Student: The target is a glutathione binding-like protein from Acinetobacter baumannii: LIPKSSSFERYEMMSLLSIISMDIHKNFSAFFYKEKIDSWIEVSKHKLSRSFDFIENKLQSNQYLNGNEISIADFYFFVMLHWCDYFSIDLEKWPKILNLKYNLGKRSSVQEVLKFESSIVL

The starting design is a 92-residue minibinder: MSPEQRKVFNELEENAQEIVREVEEAEEKGDKEKLEELAPRAFDVSYDAATLLLTIIVDDDDDDDDDDDEDELYLVISMLRFILKILEKINQ

A model of the two together, with the target as the first chain:
Amino acid sequence: LIPKSSSFERYEMMSLLSIISMDIHKNFSAFFYKEKIDSWIEVSKHKLSRSFDFIENKLQSNQYLNGNEISIADFYFFVMLHWCDYFSIDLEKWPKILNLKYNLGKRSSVQEVLKFESSIVL
Amino acid sequence: MSPEQRKVFNELEENAQEIVREVEEAEEKGDKEKLEELAPRAFDVSYDAATLLLTIIVDDDDDDDDDDDEDELYLVISMLRFILKILEKINQ
């Protein structure tokens, strides 16, 4: 799940993780408050849309975010896509992302992550 | 993982465990207002955990091709998934 140190694939995965963290995960913050600030929500949705545009273009014909092998970036991104479902953020504009979500959802390892019990202690 | 990173990891794990306990208590009492208060706090812990993971990967030790790096990732993913459970309980 993690490419070898100093490999090109390792650096590409680190770039993907940074994008998912700073440009996707962070932009969900506004959605978690009971009292919604409309302008903050609107800006957050725009930033999410631009991040999804970037990832859609980066996917090209790849099976996974970092190529044809699954990596930790795919697991992180998959959870972010489920947050989209919860907050009713429509993904129809990004068909490659939708295909990735579908393919990841079929894997048994991803299904086990989704069925995780309430304990998060390692 | 460096000693400083291990200390931050332990603090994040403790914060996550406390949130889990508070969620379980709020769920048993039917206290939706507490669950709504916990959601942004859980978000903050999850973001801090993801930030730590990125730092650990950047500081990678070339000779340690160890499964322990994947354990930190698993903690982050588990915390992100647990947040979905909090959100589902708020909406029930």

How does it sit?

Tutor: Mainly on its second and third helices. Binder F43, L80, I83, L84 and L87 cover a largely aromatic target surface including F32, Y76, W83 and Y86, while the binder's loop residue D60 forms a salt bridge with target R10. All structures and outcomes here come from computation, not experiment.

Student: Take D69→W and R81→L in the binder's third helix. D69 touches target I2; R81 lies along target L114, K115 and F116, hydrogen-bonding to the backbone.

Tutor: This variant ranks higher and becomes the parent, the design later substitutions build on and are compared with. W69 meets target I72, and L81 meets V79 and V113. Those nonpolar partners probably suit uncharged side chains, though neither substitution can be credited alone.

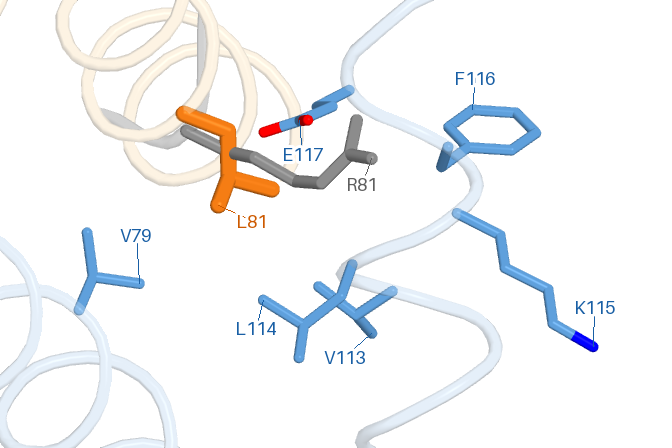
R81→L near target V79, V113 and L114, with the old side chain gray, the new orange and the target blue. The close-ups each come from a single predicted structure, whose polar contacts are dashed; the discussion ignores those that don't recur across predictions.

Student: What about F43→K, V58→A and W69→V? In the second helix, F43 sits against target H25, F28, S29, F32 and W83, and V58 grazes M14. W69 touches target I72.

Tutor: It ranks about level, so the parent stays. K43 keeps target F32 and W83 and hydrogen-bonds to S29, perhaps offsetting the lost ring. V69 shifts to target I2.

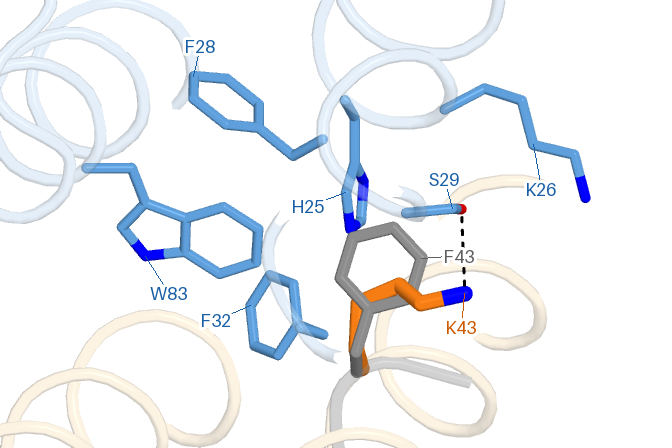
F43→K beside target S29, F32 and W83.

Student: And F43→L, V58→L and L80→I? L80 reaches target H25, Y76, V79, M80 and W83.

Tutor: That ranks far lower. I80 retains only target Y76 and V79, and L43 loses H25 and F28, although L58 settles against M14. Isoleucine's branch near the backbone may fit poorly at 80.

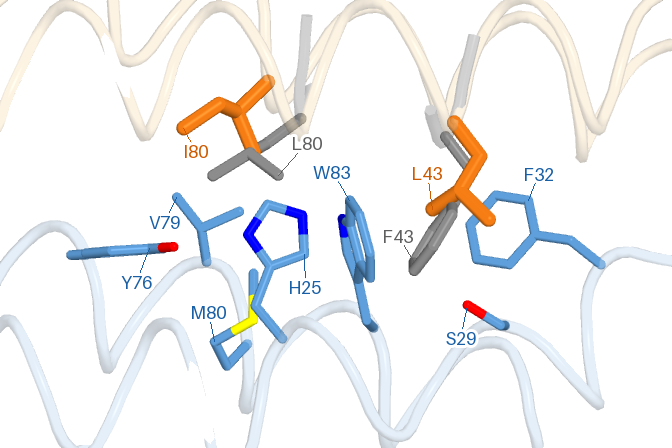
F43→L and L80→I among target H25, F32, Y76 and W83.

Student: Try Q17→R and A50→V. Q17, in the first helix, touches target L122; A50 brushes S21, H25 and Y76.

Tutor: The ranking hardly moves, and neither is kept. R17 hydrogen-bonds to target L122's backbone and V50 meets Y76, but binder L80 loses target H25 and M80. Gains and losses may cancel.

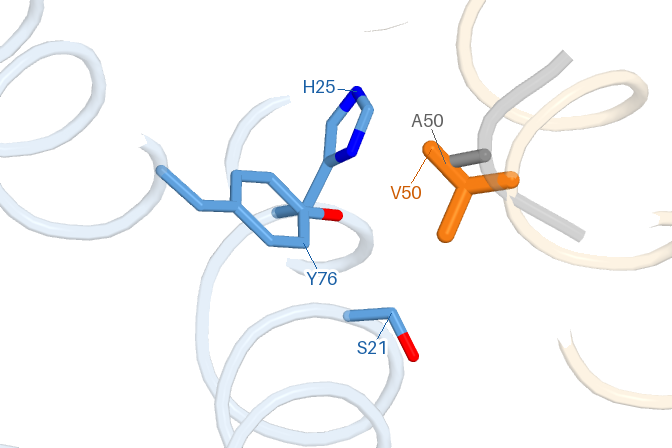
A50→V near target S21, H25 and Y76.

Student: Suppose F43→K comes with Y47→F and D61→R. Y47 rests on target H25 and K26; D61, in the loop, has no lasting partner.

Tutor: The variant ranks lower. F47 adds target S21 and M22, and R61 grazes R10, but K43 lacks H25 and F28. Thinner packing at 43 or two nearby arginines could be responsible.

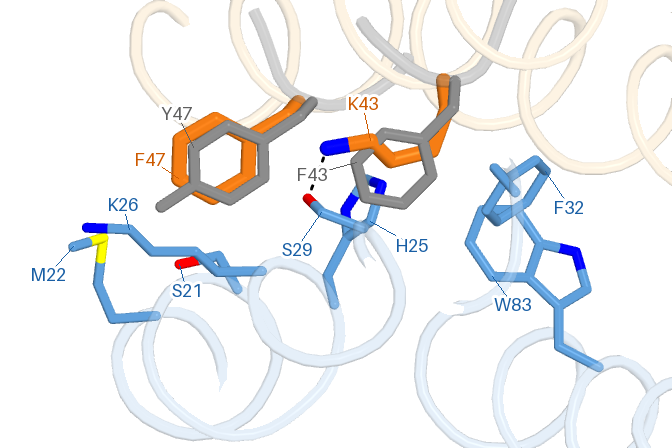
F43→K and Y47→F around target M22, H25, K26 and F32.

Student: How about A50→Q and L54→I? A50 has only glancing contacts, while L54 lies on target L17 and S18.

Tutor: Lower than the parent. Q50 hydrogen-bonds to target S21, but I54 loses S18 and binder L80 loses target H25. The longer glutamine may crowd this area.

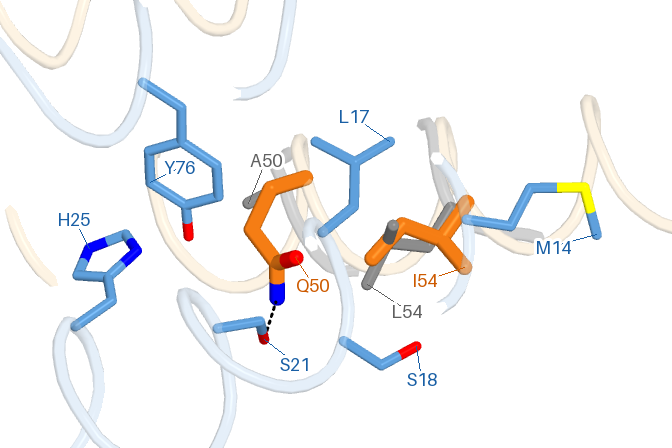
L54→I and A50→Q near target L17, S18, S21 and Y76.

Student: What of F43→I, D60→Y and K85→Y? F43 fills its aromatic patch, D60 pairs with target R10, and K85 skims S118.

Tutor: They rank much lower. I43 holds only target F32, Y60 trades the salt bridge for contact with I2, and Y85 finds no steady partner. Losing both packing and a charge pair probably explains it.

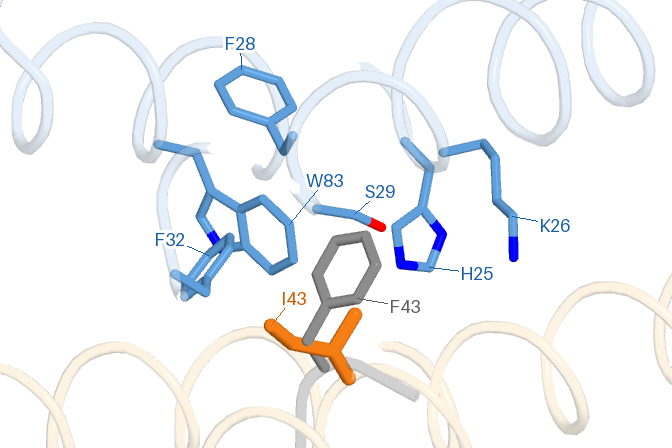
F43→I facing target H25, F28, F32 and W83.

Student: Consider Y47→D, V58→L and I90→A. Y47 covers target H25 and K26, V58 grazes M14, and I90 has no stable contact.

Tutor: This ranks lower. D47 forms a salt bridge with target K26 but leaves H25, while L58 meets M14. An exposed charge pair may be poor compensation for a ring's packing.

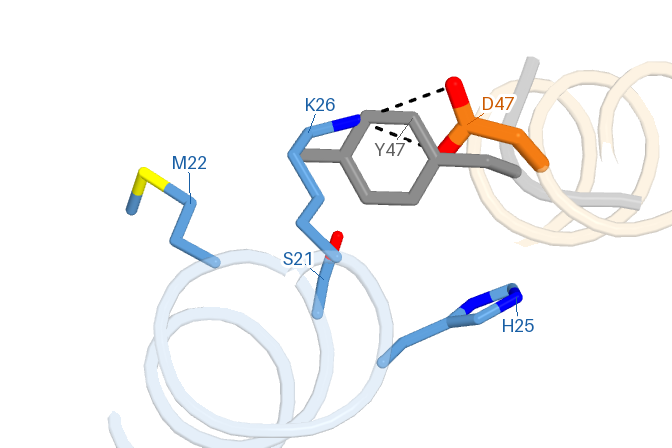
Y47→D beside target H25 and K26.

Student: And I57→L with L80→F? I57 touches target M14, and L80 spans the patch from H25 to W83.

Tutor: The pair ranks lower. L57 keeps target M14, with a backbone hydrogen bond to R10, but F80 loses M80 and W83. A rigid ring seems unable to sit as leucine does.

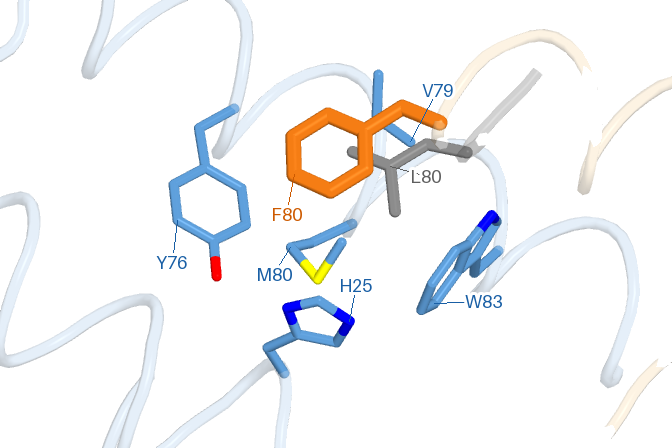
L80→F among target Y76, V79, M80 and W83.

Student: What happens with F43→N, S46→T and L87→A? Beside F43's patch, S46 hydrogen-bonds to target H25; L87 contacts F32, Y86 and F87.

Tutor: They rank far lower. N43 hydrogen-bonds to target H25 but packs only against F32, T46 loses serine's bond, and A87 keeps just Y86. Smaller side chains at 43 and 87 likely leave the target's aromatics poorly covered.

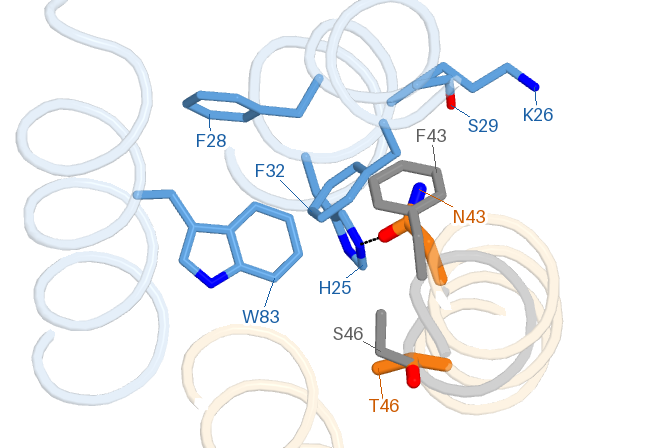
F43→N and S46→T near target H25, F32 and W83.

Student: Take I57→F and E88→D. I57 rests on target M14, and E88 brushes Y86.

Tutor: There is no real change in rank, so the parent stands. F57 adds target L17, while D88 sits near the like-charged E117. Repulsion might offset the extra packing.

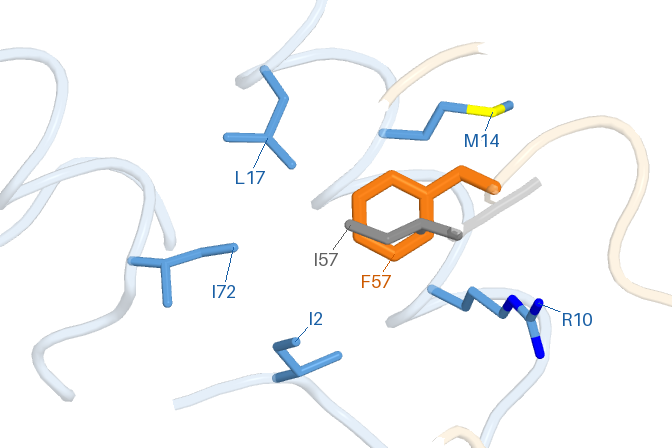
I57→F beside target M14 and L17.

Student: What about F43→M and Y47→H? Both old rings touch target H25, with F43 extending to W83 and Y47 to K26.

Tutor: It ranks about the same and isn't adopted. M43 keeps most of phenylalanine's partners; H47 keeps target H25 and K26 and hydrogen-bonds to S21's backbone. A long nonpolar chain and a smaller ring apparently cover enough.

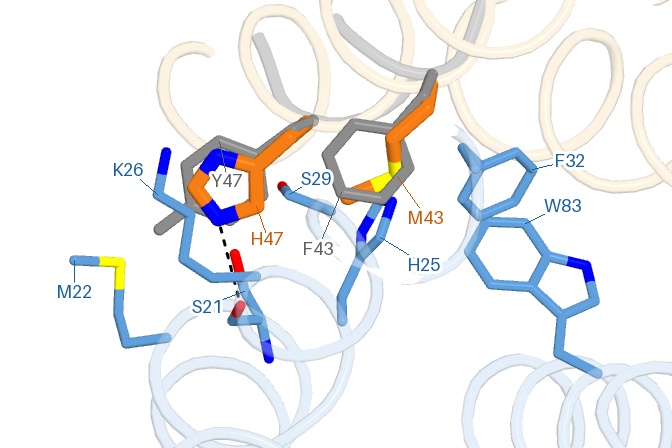
F43→M and Y47→H around target H25, K26, F32 and W83.

Student: And E24→R in the first helix with L75→F in the third? Neither old residue touches the target consistently.

Tutor: This variant ranks higher and is the new parent. R24 grazes target S118 and S119, and F75 grazes I120, near the chain's end. Such faint contacts don't explain the gain.

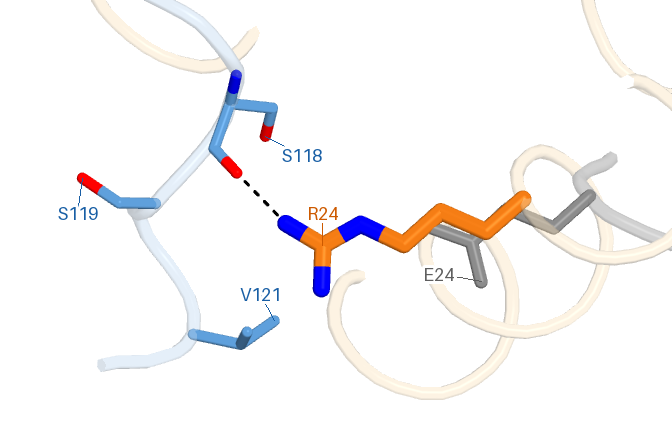
E24→R near target S118, S119 and V121.

Student: Try L80→Y and L81→I. L80's partners include target M80 and W83, and L81 lies against V79 and V113.

Tutor: It ranks much lower. Y80 hydrogen-bonds to target Y76 but loses M80 and W83, as isoleucine and phenylalanine do. I81 swaps target V79 for L114. Leucine's shape at 80 looks important, though it never changes alone.

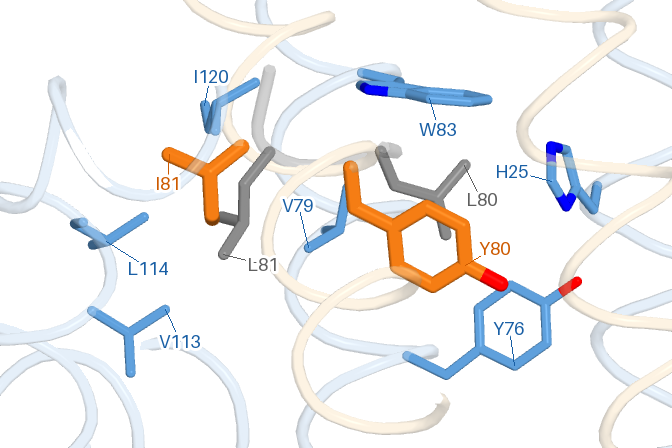
L80→Y and L81→I among target Y76, V79, W83 and V113.

Student: How do E36→K, Y47→F and N91→F fare? E36, in the second helix, has no steady contact; Y47 touches target H25 and K26, and N91, near the binder's end, touches Y86.

Tutor: They rank higher, and all three carry forward. F47 adds target M22, F91 lies on Y86, and K36 stays free. Binder L84 and L87 also gain target Y86 and W83, respectively. Better nonpolar packing is plausible, but Y47→F also appears in a lower-ranking variant, so credit is uncertain.

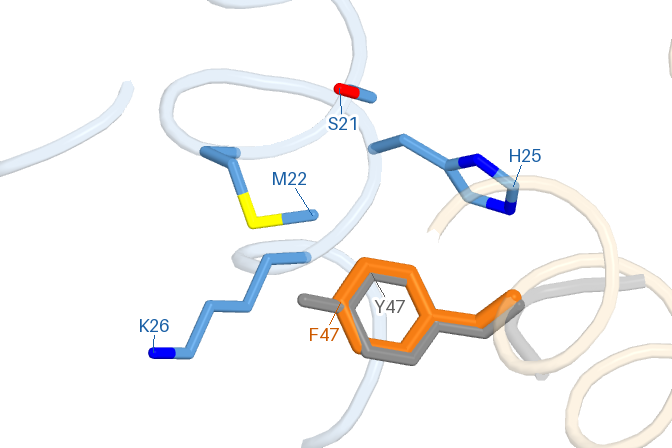
Y47→F beside target M22, H25 and K26.

Student: Suppose we add Q5→Y, F43→K and S78→A. Q5 has no partner, F43 holds its usual patch, and S78 skims target I120 and V121.

Tutor: That ranks lower. Y5 stays unengaged and A78 makes only light contact. K43 again lacks target H25 and F28, and binder D60's salt bridge disappears; either loss could matter.

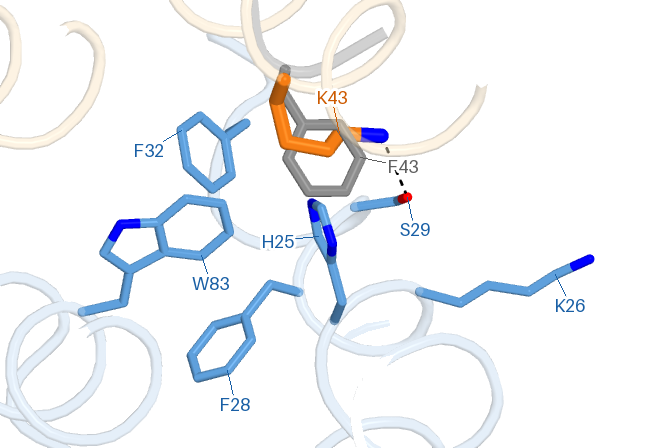
F43→K facing target H25, F28, S29 and F32.

Student: What about L87→I and F91→I? L87 now touches target F32, W83, Y86 and F87, and F91 rests on Y86.

Tutor: The variant ranks far lower. I87 loses target W83, I91 hardly reaches Y86, and binder A39 and P40 leave target F32. Isoleucine probably lacks the reach for this aromatic cluster.

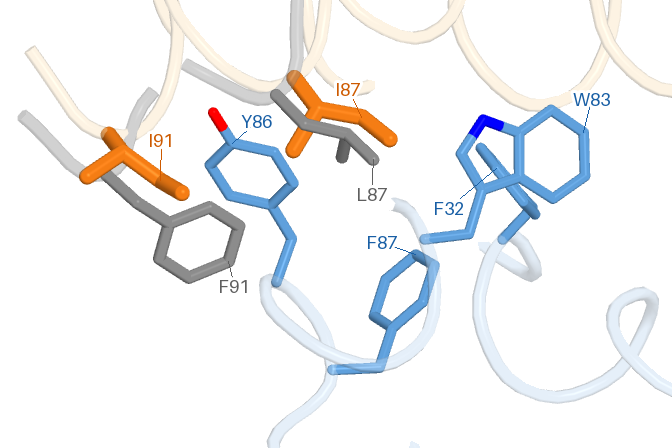
L87→I and F91→I near target F32, W83, Y86 and F87.

Student: And F43→K with A50→V? F43 spans target H25 to W83, while A50 brushes S21, H25 and Y76.

Tutor: It ranks lower. V50 meets target Y76, and K43 again bonds to S29 while losing H25 and F28. Each has appeared in a level variant, but lysine's repeated presence in lower ones suggests phenylalanine fits better.

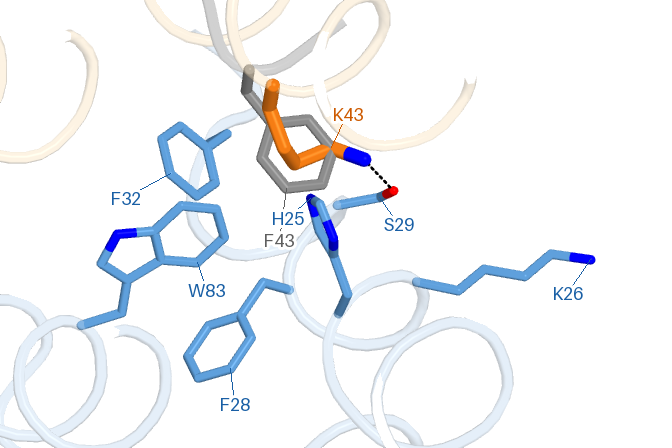
F43→K near target H25, S29 and W83.

Student: Take R24→E, F43→H and F47→W. R24 now touches target L122, F43 its usual patch, and F47 lies on M22, H25 and K26.

Tutor: This ranks lower. H43 keeps phenylalanine's partners and hydrogen-bonds to target H25's backbone, and W47 adds S21. However, E24 loses target L122, and binder V20 and M79 lose V121. A looser hold on the target's tail, or histidine's polarity, may be the cost.

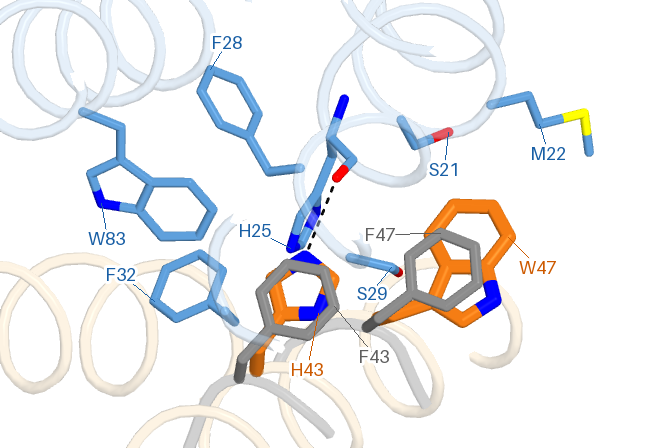
F43→H and F47→W around target M22, H25, F32 and W83.

Student: Which design is best overall?

Tutor: The parent carrying E24→R, E36→K, Y47→F, D69→W, L75→F, R81→L and N91→F. It ranks far higher than the start, with a confidently predicted interface: MSPEQRKVFNELEENAQEIVREVREAEEKGDKEKLKELAPRAFDVSFDAATLLLTIIVDDDDDDDDDDWEDELYFVISMLLFILKILEKIFQ

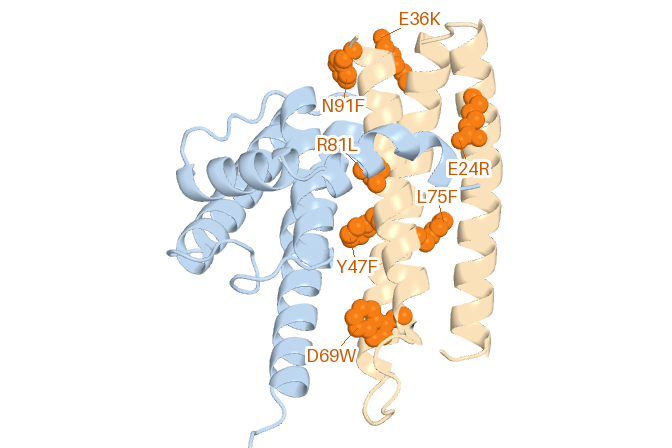
The final complex, with the target pale blue, the binder pale orange and side chains that differ from the start as orange spheres.

Student: So what does this target want from a binder?

Tutor: The predictions favor broad nonpolar coverage of its aromatic face. That means phenylalanine, or perhaps methionine, at binder 43 against target H25, F32 and W83; leucine at 80 against Y76, V79, M80 and W83; and leucine at 87 against F32, Y86 and F87.

Around that core, they favor a ring at binder 47 over target H25 and K26, leucine at 81 on V79, and phenylalanine at 91 on Y86. The best design also holds the target's tail through R24 and F75, and keeps S46's hydrogen bond and D60's salt bridge.

They disfavor isoleucine at 43, 80 or 87, rings at 80, and trading core packing for an isolated polar contact. Since substitutions always come in groups, each single-position preference remains an inference.